Mutations in a nanobody designed against an acylphosphatase

The target is the acylphosphatase from Cognatishimia: MSLSVEARVTGRVQGVAYRNWTRSRARALGLTGWVRNDVSGAVIAHLEGDKKTVHQMVEELWSGPGAASVRDVQHRAISQDHTSTHFEIID

The starting nanobody, numbered sequentially along its chain: QVQLQESGGGLVQAGGSLRLSCTTSGFTSNIRAMSWFRQAPGEEREFVGAILNRIGFTDYADSVEGRFTISRDNAKNTFYLQMNSLKTEDTAVYYCARNDQPAGLILRPRDGLVWGQGTQVTVSS

The two are predicted to dock like this:
């Protein structure tokens, strides 16, 4: 069963290789989508793939790379309106 | 040092219920997933189910779906396996396992688990 979510990660999560870590983990899990820094200081990710795998990725966003200090991860289901075949960092 | 302790096993009649507990020590904020496995005599260890620690998403083996439920006590370092409508083929040693830093899928883990010692569940007909 396929699922797409938007996740919003807050805390000390920019400038700590969070986006690189997210891309690496999402690719290793076979997810598609993207991750970006937001002007608010948050990191925003769109994750698409198998429902179980998407939920696993949201759980892992709570850890992030060692330099990150995650305060909160919020996620919501979004429409599956794209057919991305990759997971990329965007700006 | 991470340690896991299962409890709640015993003898129960078919159709009955049993709740297993798994208490973990150490760095509980680092837990990504907790899993239950079981092993019947002469069989390989079999996945039963898992729960993601922060978001609470659960997944189960087909053989137990609808009958077993995994939960966490928010105030304790304890995870539960509620087993309902027990069958004789559920007879096994049940193990909890902890996954802190998964290399792959943590809902169906292959490696990197820390295991408890197991608790015996025997379902009589």

All structures and binding effects here are computed predictions, and experiments could show something different.

The first mutant, R54→N in CDR2, is predicted to be neutral. The arginine lies against target E59 and W62, and its backbone hydrogen-bonds to E59. Asparagine keeps all of this and adds a side-chain hydrogen bond to E59, while nanobody I55 picks up a contact with target H75. The positive charge therefore seems dispensable, despite the glutamate nearby. The starting design remains the incumbent, the best so far and the parent of the next mutant.

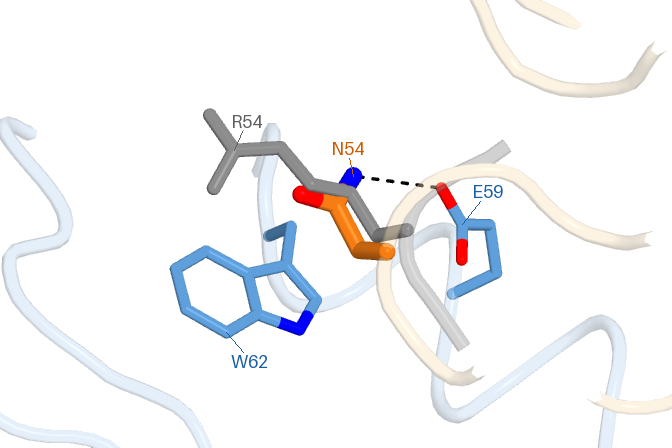
R54→N beside target E59 and W62, with the old side chain in gray, the new one in orange and target residues in blue. Throughout, dashed lines are the polar contacts of just the one model drawn; the text goes by what most predictions agree on, which may be fewer bonds.

L105→H, in CDR3, is expected neither to help nor to hurt. Leucine rests on target T53, whereas histidine finds no stable partner, and elsewhere nanobody R32 settles against target E59 and E60. Either the T53 contact is worth little or the new packing makes up for it. The mutation is not kept.

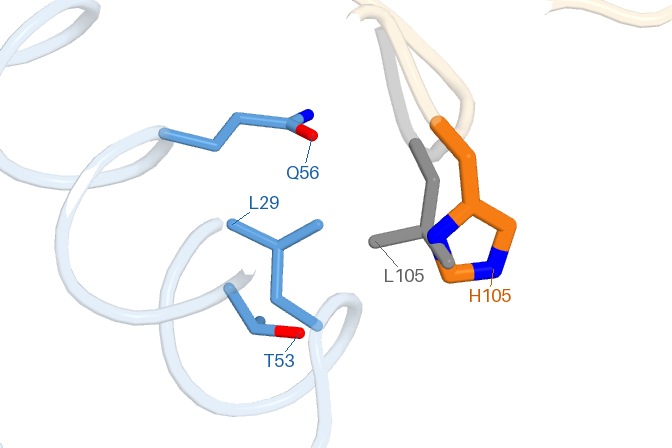
L105→H with target L29, T53 and Q56.

The double mutant L52→S/L105→Q is predicted to diminish binding severely and is dropped. In the incumbent, L52 of CDR2 covers target H55 and E59, a helical turn apart, and L105 touches target T53. The mutant cannot be placed reliably on the target. Since position 105 has just tolerated histidine, suspicion falls on the small, polar serine, although the pair does not separate the two effects.

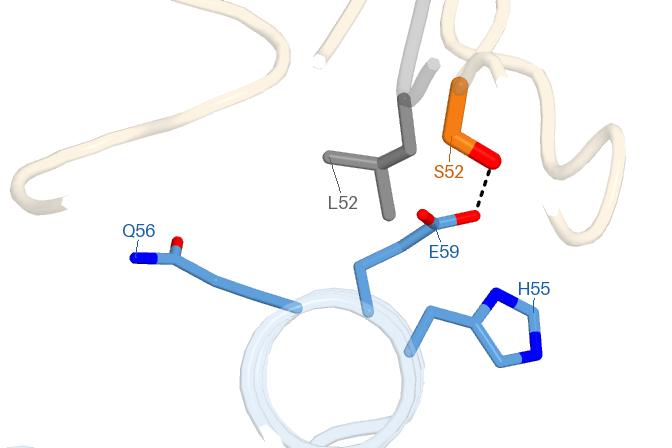
L52→S with target H55, Q56 and E59.

For F57→L, in CDR2, the result is a large predicted loss. The phenylalanine ring spans target K51, K52 and H55, where the lysines' methylene chains and the histidine ring offer good surfaces for an aromatic group. With leucine, no convincing binding mode emerges. Hydrophobicity alone appears insufficient, perhaps because a branched side chain lacks the ring's reach and flat face. F57 stays.

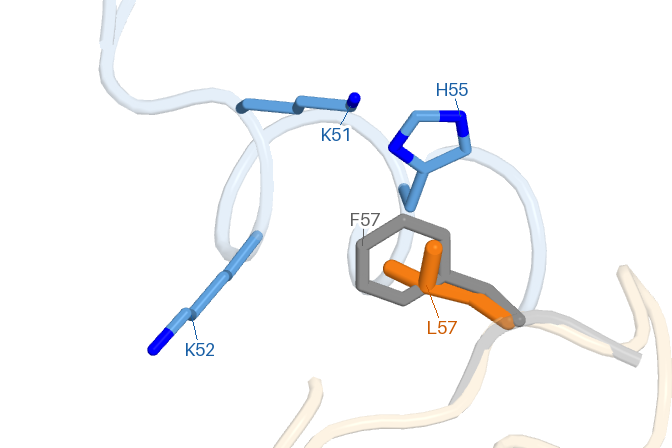
F57→L laid onto the incumbent's pose, next to target K51, K52 and H55.

D59→K/G104→E is expected to hurt badly. Nanobody D59, in CDR2, forms a salt bridge with target K52, and the backbone of G104, in CDR3, hydrogen-bonds to target Q56. Lysine would turn that attraction into repulsion, while glutamate would add bulk and charge where the loop comes close to the target. Either could be responsible, and the mutant's orientation is too uncertain to say more. Neither is retained.

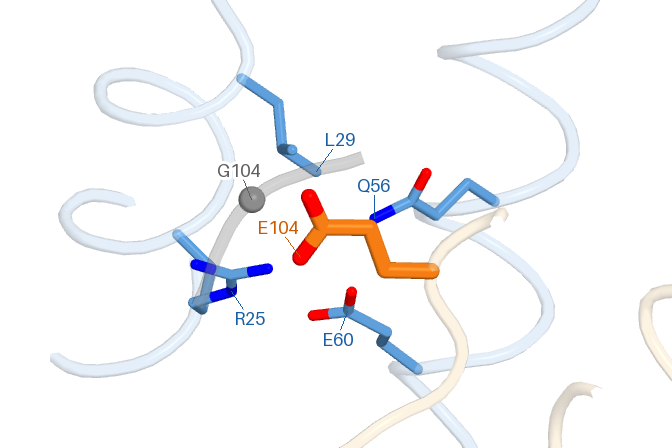
G104→E superimposed on the incumbent's pose, with target R25, L29, Q56 and E60.

I55→V, in CDR2, is predicted to improve binding. Isoleucine sits against target H55 and V58, with a backbone hydrogen bond to target E59. Valine, one carbon smaller, preserves these interactions and also packs against E59, while nanobody L105 lets go of target T53. The shorter side chain may allow the loop to sit more snugly on the helix. This mutant becomes the incumbent.

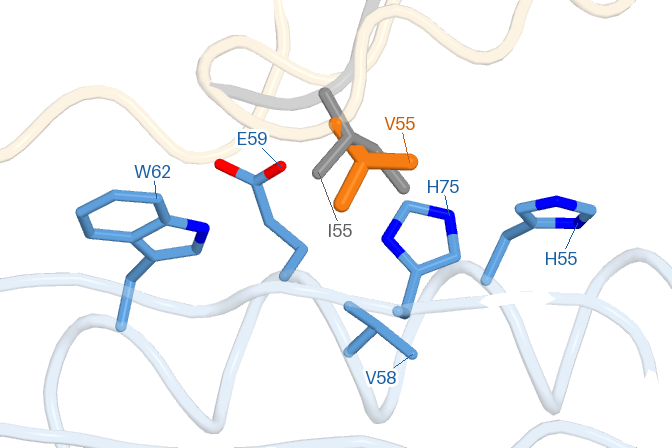
I55→V among target H55, V58, E59, W62 and H75.

With R108→K, in CDR3, predicted binding is essentially unchanged. The arginine lies near target K52, a pairing of like charges, and the lysine has no persistent target contact. Nanobody R32 also gains packing against target E59. Losing the apparent repulsion brings no clear benefit, which suggests that it costs little, and R108 is retained.

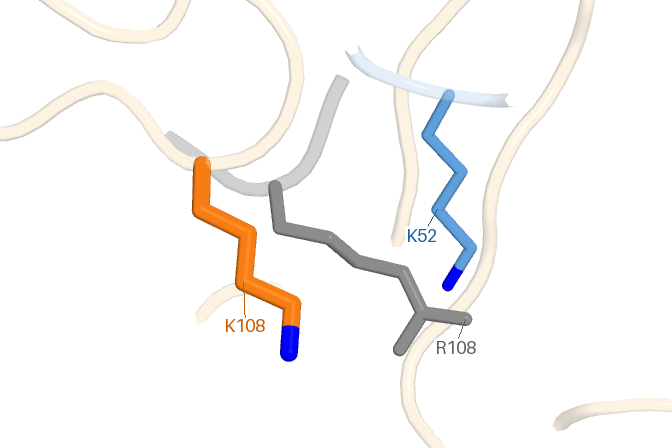
R108→K near target K52.

I31→L/N53→W, spanning CDR1 and CDR2, is predicted to impair binding. Both positions only graze target E59, before and after mutation, so the contacts do not explain the result. An effect on loop shape is possible, but cannot be assigned to either residue. The incumbent stands.

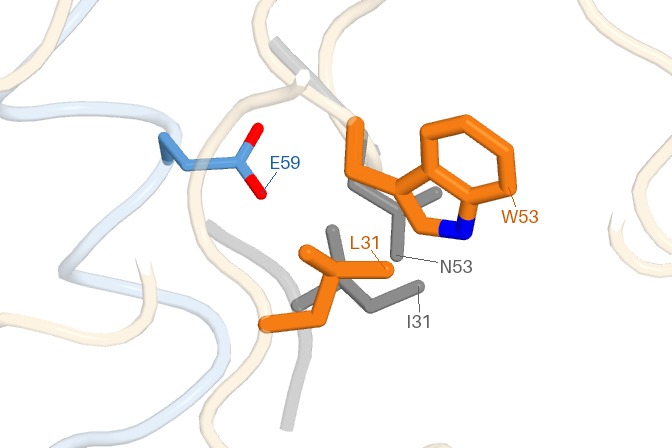
I31→L and N53→W with target E59.

Next comes D59→I/G104→D, which is predicted to be strongly deleterious, and the model finds no dependable arrangement of the complex. Isoleucine cannot form the salt bridge to target K52, and aspartate puts a charged side chain where glycine has none. These two positions now fare poorly even without a charge reversal, but because they again change together, their shares remain unknown. Both mutations are discarded.

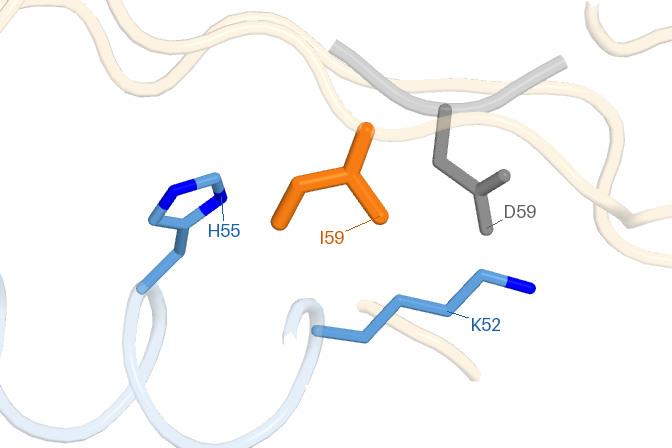
D59→I with target K52 and H55.

I106→H, in CDR3, brings a steep predicted loss. Isoleucine packs against target Q56, whereas histidine only brushes it. A glutamine offers a short nonpolar stem as well as its amide, and a branched aliphatic side chain probably fits against it better than a flat, polar ring does. The incumbent keeps I106.

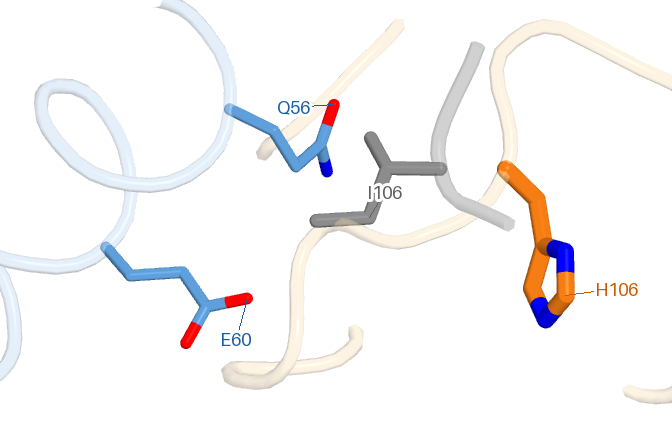
I106→H beside target Q56 and E60.

The single mutation L52→D is predicted to impair binding greatly and is rejected. Leucine lies across target H55 and E59, but with aspartate the nanobody has no well-defined placement. A carboxylate here would be costly to strip of water and would face the negative charge of E59. This agrees with the earlier serine-containing mutant in suggesting a need for nonpolar bulk.

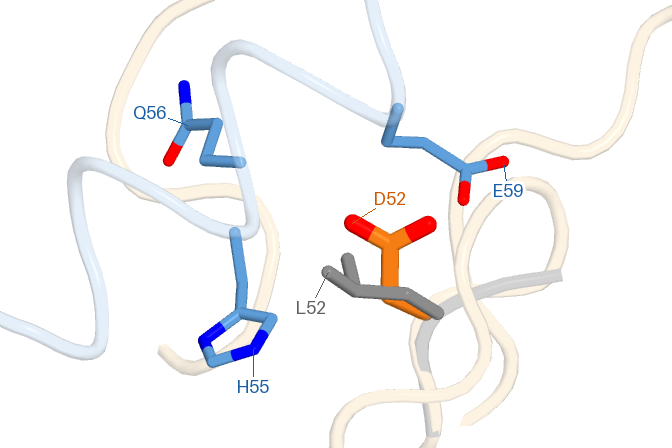
L52→D laid onto the incumbent's pose, with target H55, Q56 and E59.

F57→Y is expected to help. Tyrosine covers the same target residues as phenylalanine, K51, K52 and H55, and no new hydrogen bond appears to account for the difference. It preserves the ring that leucine lacked, and its hydroxyl may simply be more comfortable among these polar side chains. Y57 joins V55 in the incumbent.

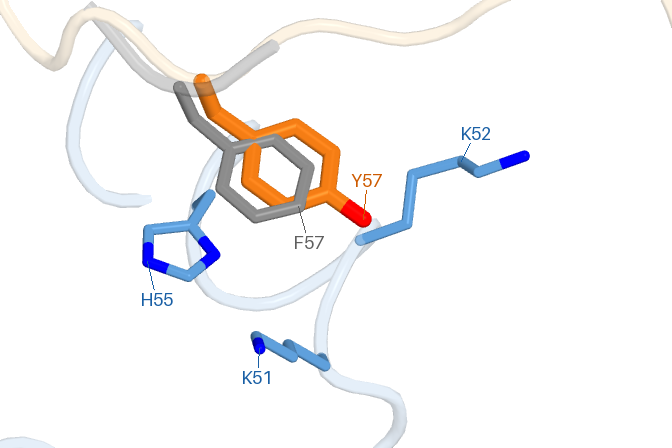
F57→Y against target K51, K52 and H55.

Together, R54→F/L105→D are predicted to boost binding. Phenylalanine keeps the backbone hydrogen bond to target E59 and the packing against E59 and W62, whose indole is a natural partner for another ring. D105 lightly touches target Q56, where the leucine had no lasting contact with the target.

The surrounding interface shifts too. Nanobody L52 now reaches target Q56, nanobody I106 reaches target E59, and the backbone of nanobody P102 hydrogen-bonds to target S63, while the backbone bond from nanobody G104 to target Q56 disappears. Aromatic packing is a plausible contributor, but neither mutation is tested alone, so the credit belongs to the pair. Both are carried forward.

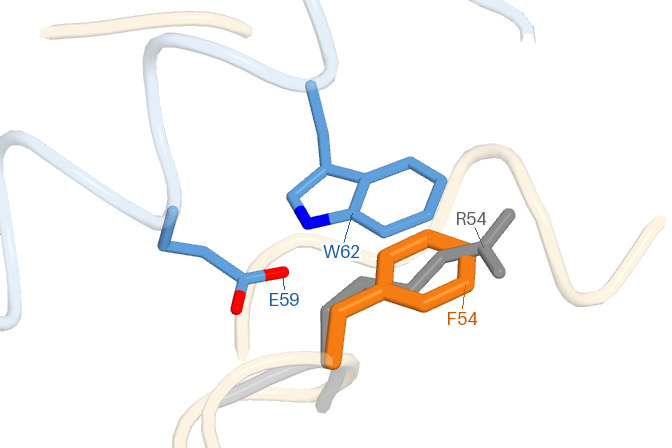
R54→F beside target E59 and W62.

D59→K/R108→Y is expected to hurt considerably, and the resulting complex is too uncertain to read contacts from. Tyrosine would remove a positive charge near target K52, but lysine would introduce another in place of the salt bridge. Every mutant lacking nanobody D59 has fared badly, which points to that bridge, though each also carries a second mutation. The incumbent is unchanged.

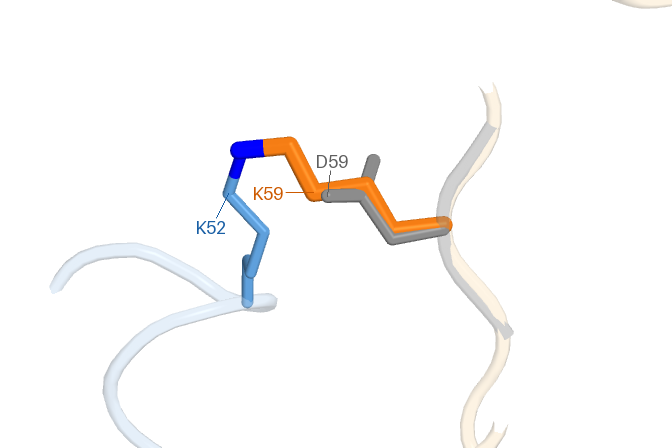
D59→K superimposed on the incumbent's pose, near target K52.

Shortening a CDR3 side chain with I106→V is predicted to diminish binding. Valine still rests on target Q56, but loses isoleucine's backbone hydrogen bond to that residue and its packing against target E59. The backbone bonds from nanobody P102 to target S63 and from nanobody G104 to target E60 go as well. The extra carbon seems to help seat this whole stretch of loop, and I106 stays.

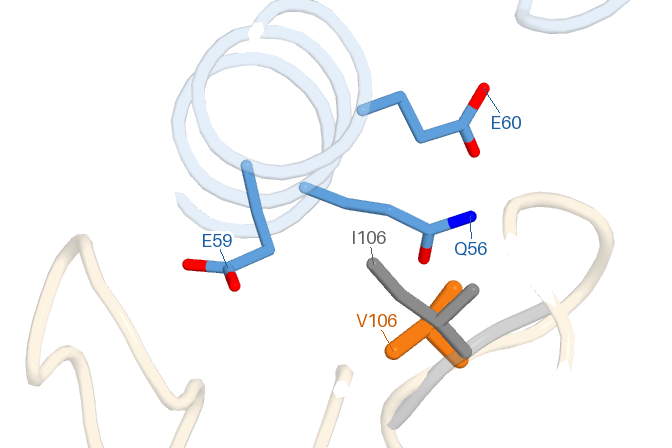
I106→V with target Q56, E59 and E60.

F54→V gives a large predicted loss. Valine retains the backbone hydrogen bond to target E59 and still touches E59 and W62, but nanobody P102 loses its bond to target S63. So modest a change in contacts only partly explains the outcome. Arginine, asparagine and phenylalanine all extend farther than valine and are unbranched at the beta carbon, so reach or backbone preference may matter. The mutant is set aside.

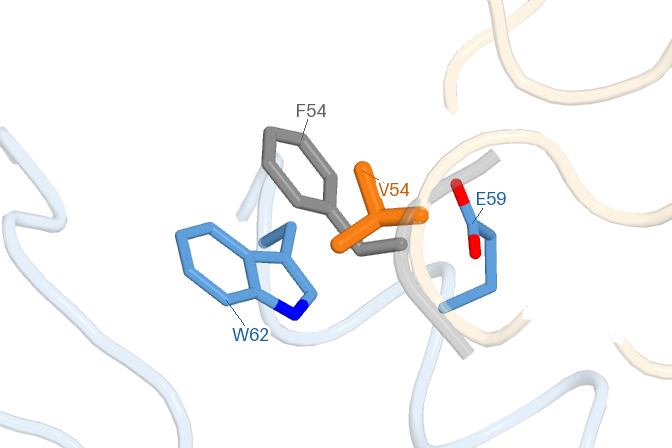
F54→V beside target E59 and W62.

In CDR1, R32→I is predicted to be highly deleterious. Arginine packs against target E59, forms a salt bridge with it and hydrogen-bonds to target S63, whereas isoleucine scarcely reaches either. Nanobody L52, P102 and A103 also lose their respective contacts with target Q56, S63 and R25. A restored backbone bond from nanobody G104 to target Q56 and a new salt bridge from nanobody D105 to target K52 evidently do not compensate. R32 looks like a polar anchor and is kept.

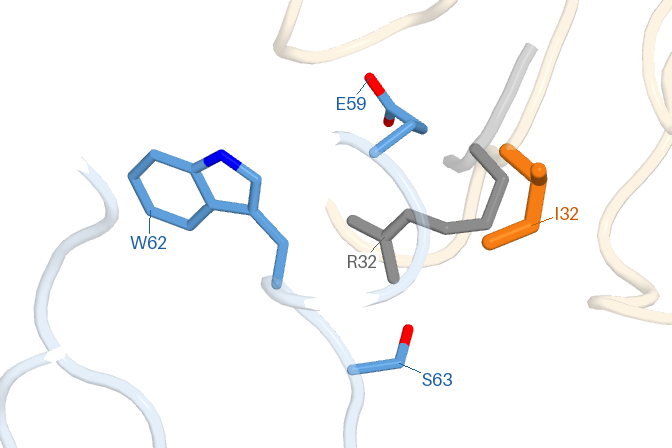
R32→I with target E59, W62 and S63.

D105→N is predicted to be neutral. Both the acid and the amide make only glancing contact with target Q56, so the negative charge appears to contribute little. Like the earlier histidine mutant, this suggests a tolerant position at the edge of the interface. The incumbent retains D105.

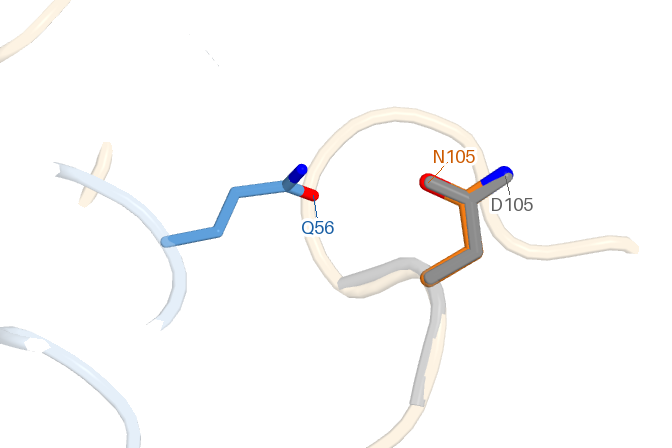
D105→N near target Q56.

L52→I is predicted to impair binding sharply and is not adopted. Leucine fits against target H55, Q56 and E59, yet its isomer leaves the nanobody without a trustworthy position on the target. Size and hydrophobicity are nearly the same, so the likely cause is the branch moving closer to the backbone. Taken with serine and aspartate, this suggests that the site needs leucine's shape as well as its nonpolar character.

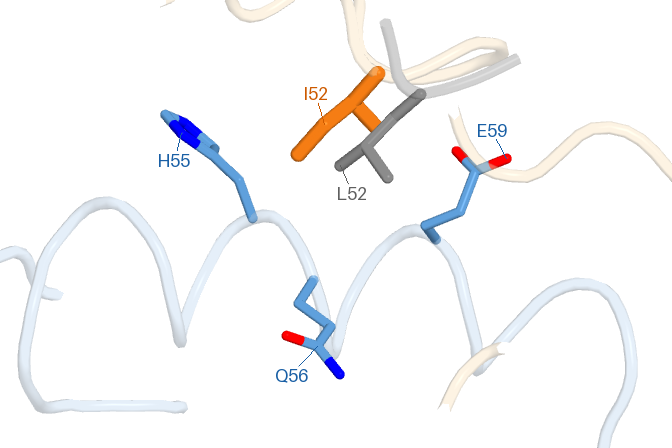
L52→I with target H55, Q56 and E59.

The best design overall carries R54→F/I55→V/F57→Y/L105→D. It represents a large predicted gain over the start, and its interface is modelled with confidence.

Its sequence is: QVQLQESGGGLVQAGGSLRLSCTTSGFTSNIRAMSWFRQAPGEEREFVGAILNFVGYTDYADSVEGRFTISRDNAKNTFYLQMNSLKTEDTAVYYCARNDQPAGDILRPRDGLVWGQGTQVTVSS

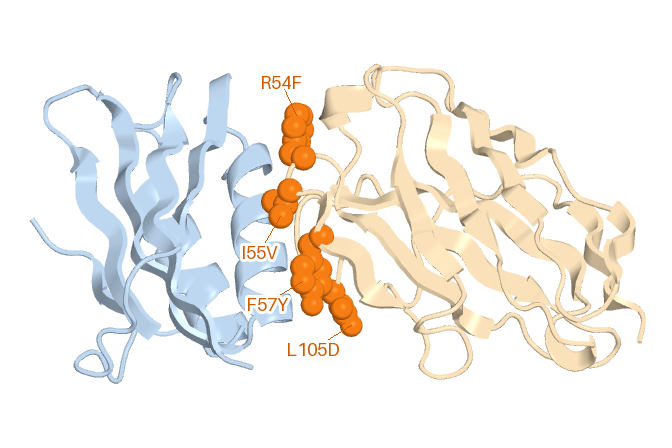
The final complex, with the target in pale blue, the nanobody in pale orange and the side chains that differ from the start as orange spheres.

The predictions favor a binder that covers the target's helical surface from K51 to S63 with closely fitting side chains, flanked by complementary charges. CDR2 supplies much of the packing. It does best with leucine at 52 against target H55, Q56 and E59, a compact valine at 55 against target H55, V58 and E59, and an aromatic ring at 57, preferably tyrosine, across target K51, K52 and H55. At nanobody position 54, beside target W62, phenylalanine is much preferred to valine. The favored charges are arginine at 32, facing target E59 and S63, and probably aspartate at 59, facing target K52, although the evidence for the latter comes only from double mutants.

In CDR3, the predictions favor isoleucine at 106 against target Q56 and E59, in a loop whose backbone can hydrogen-bond to target Q56, E60 and S63. Glycine at 104 is the prudent choice, again judging only from double mutants. Nanobody position 105 accepts varied side chains, and 108 takes lysine about as well as arginine. The changes to avoid are small polar or acidic residues at nanobody position 52, loss of the ring at 57, removal of either salt-bridging residue and the I31→L/N53→W pair. Even conservative swaps need care where the fit is close: exchanging isoleucine for valine is predicted to be beneficial at nanobody position 55 and deleterious at 106.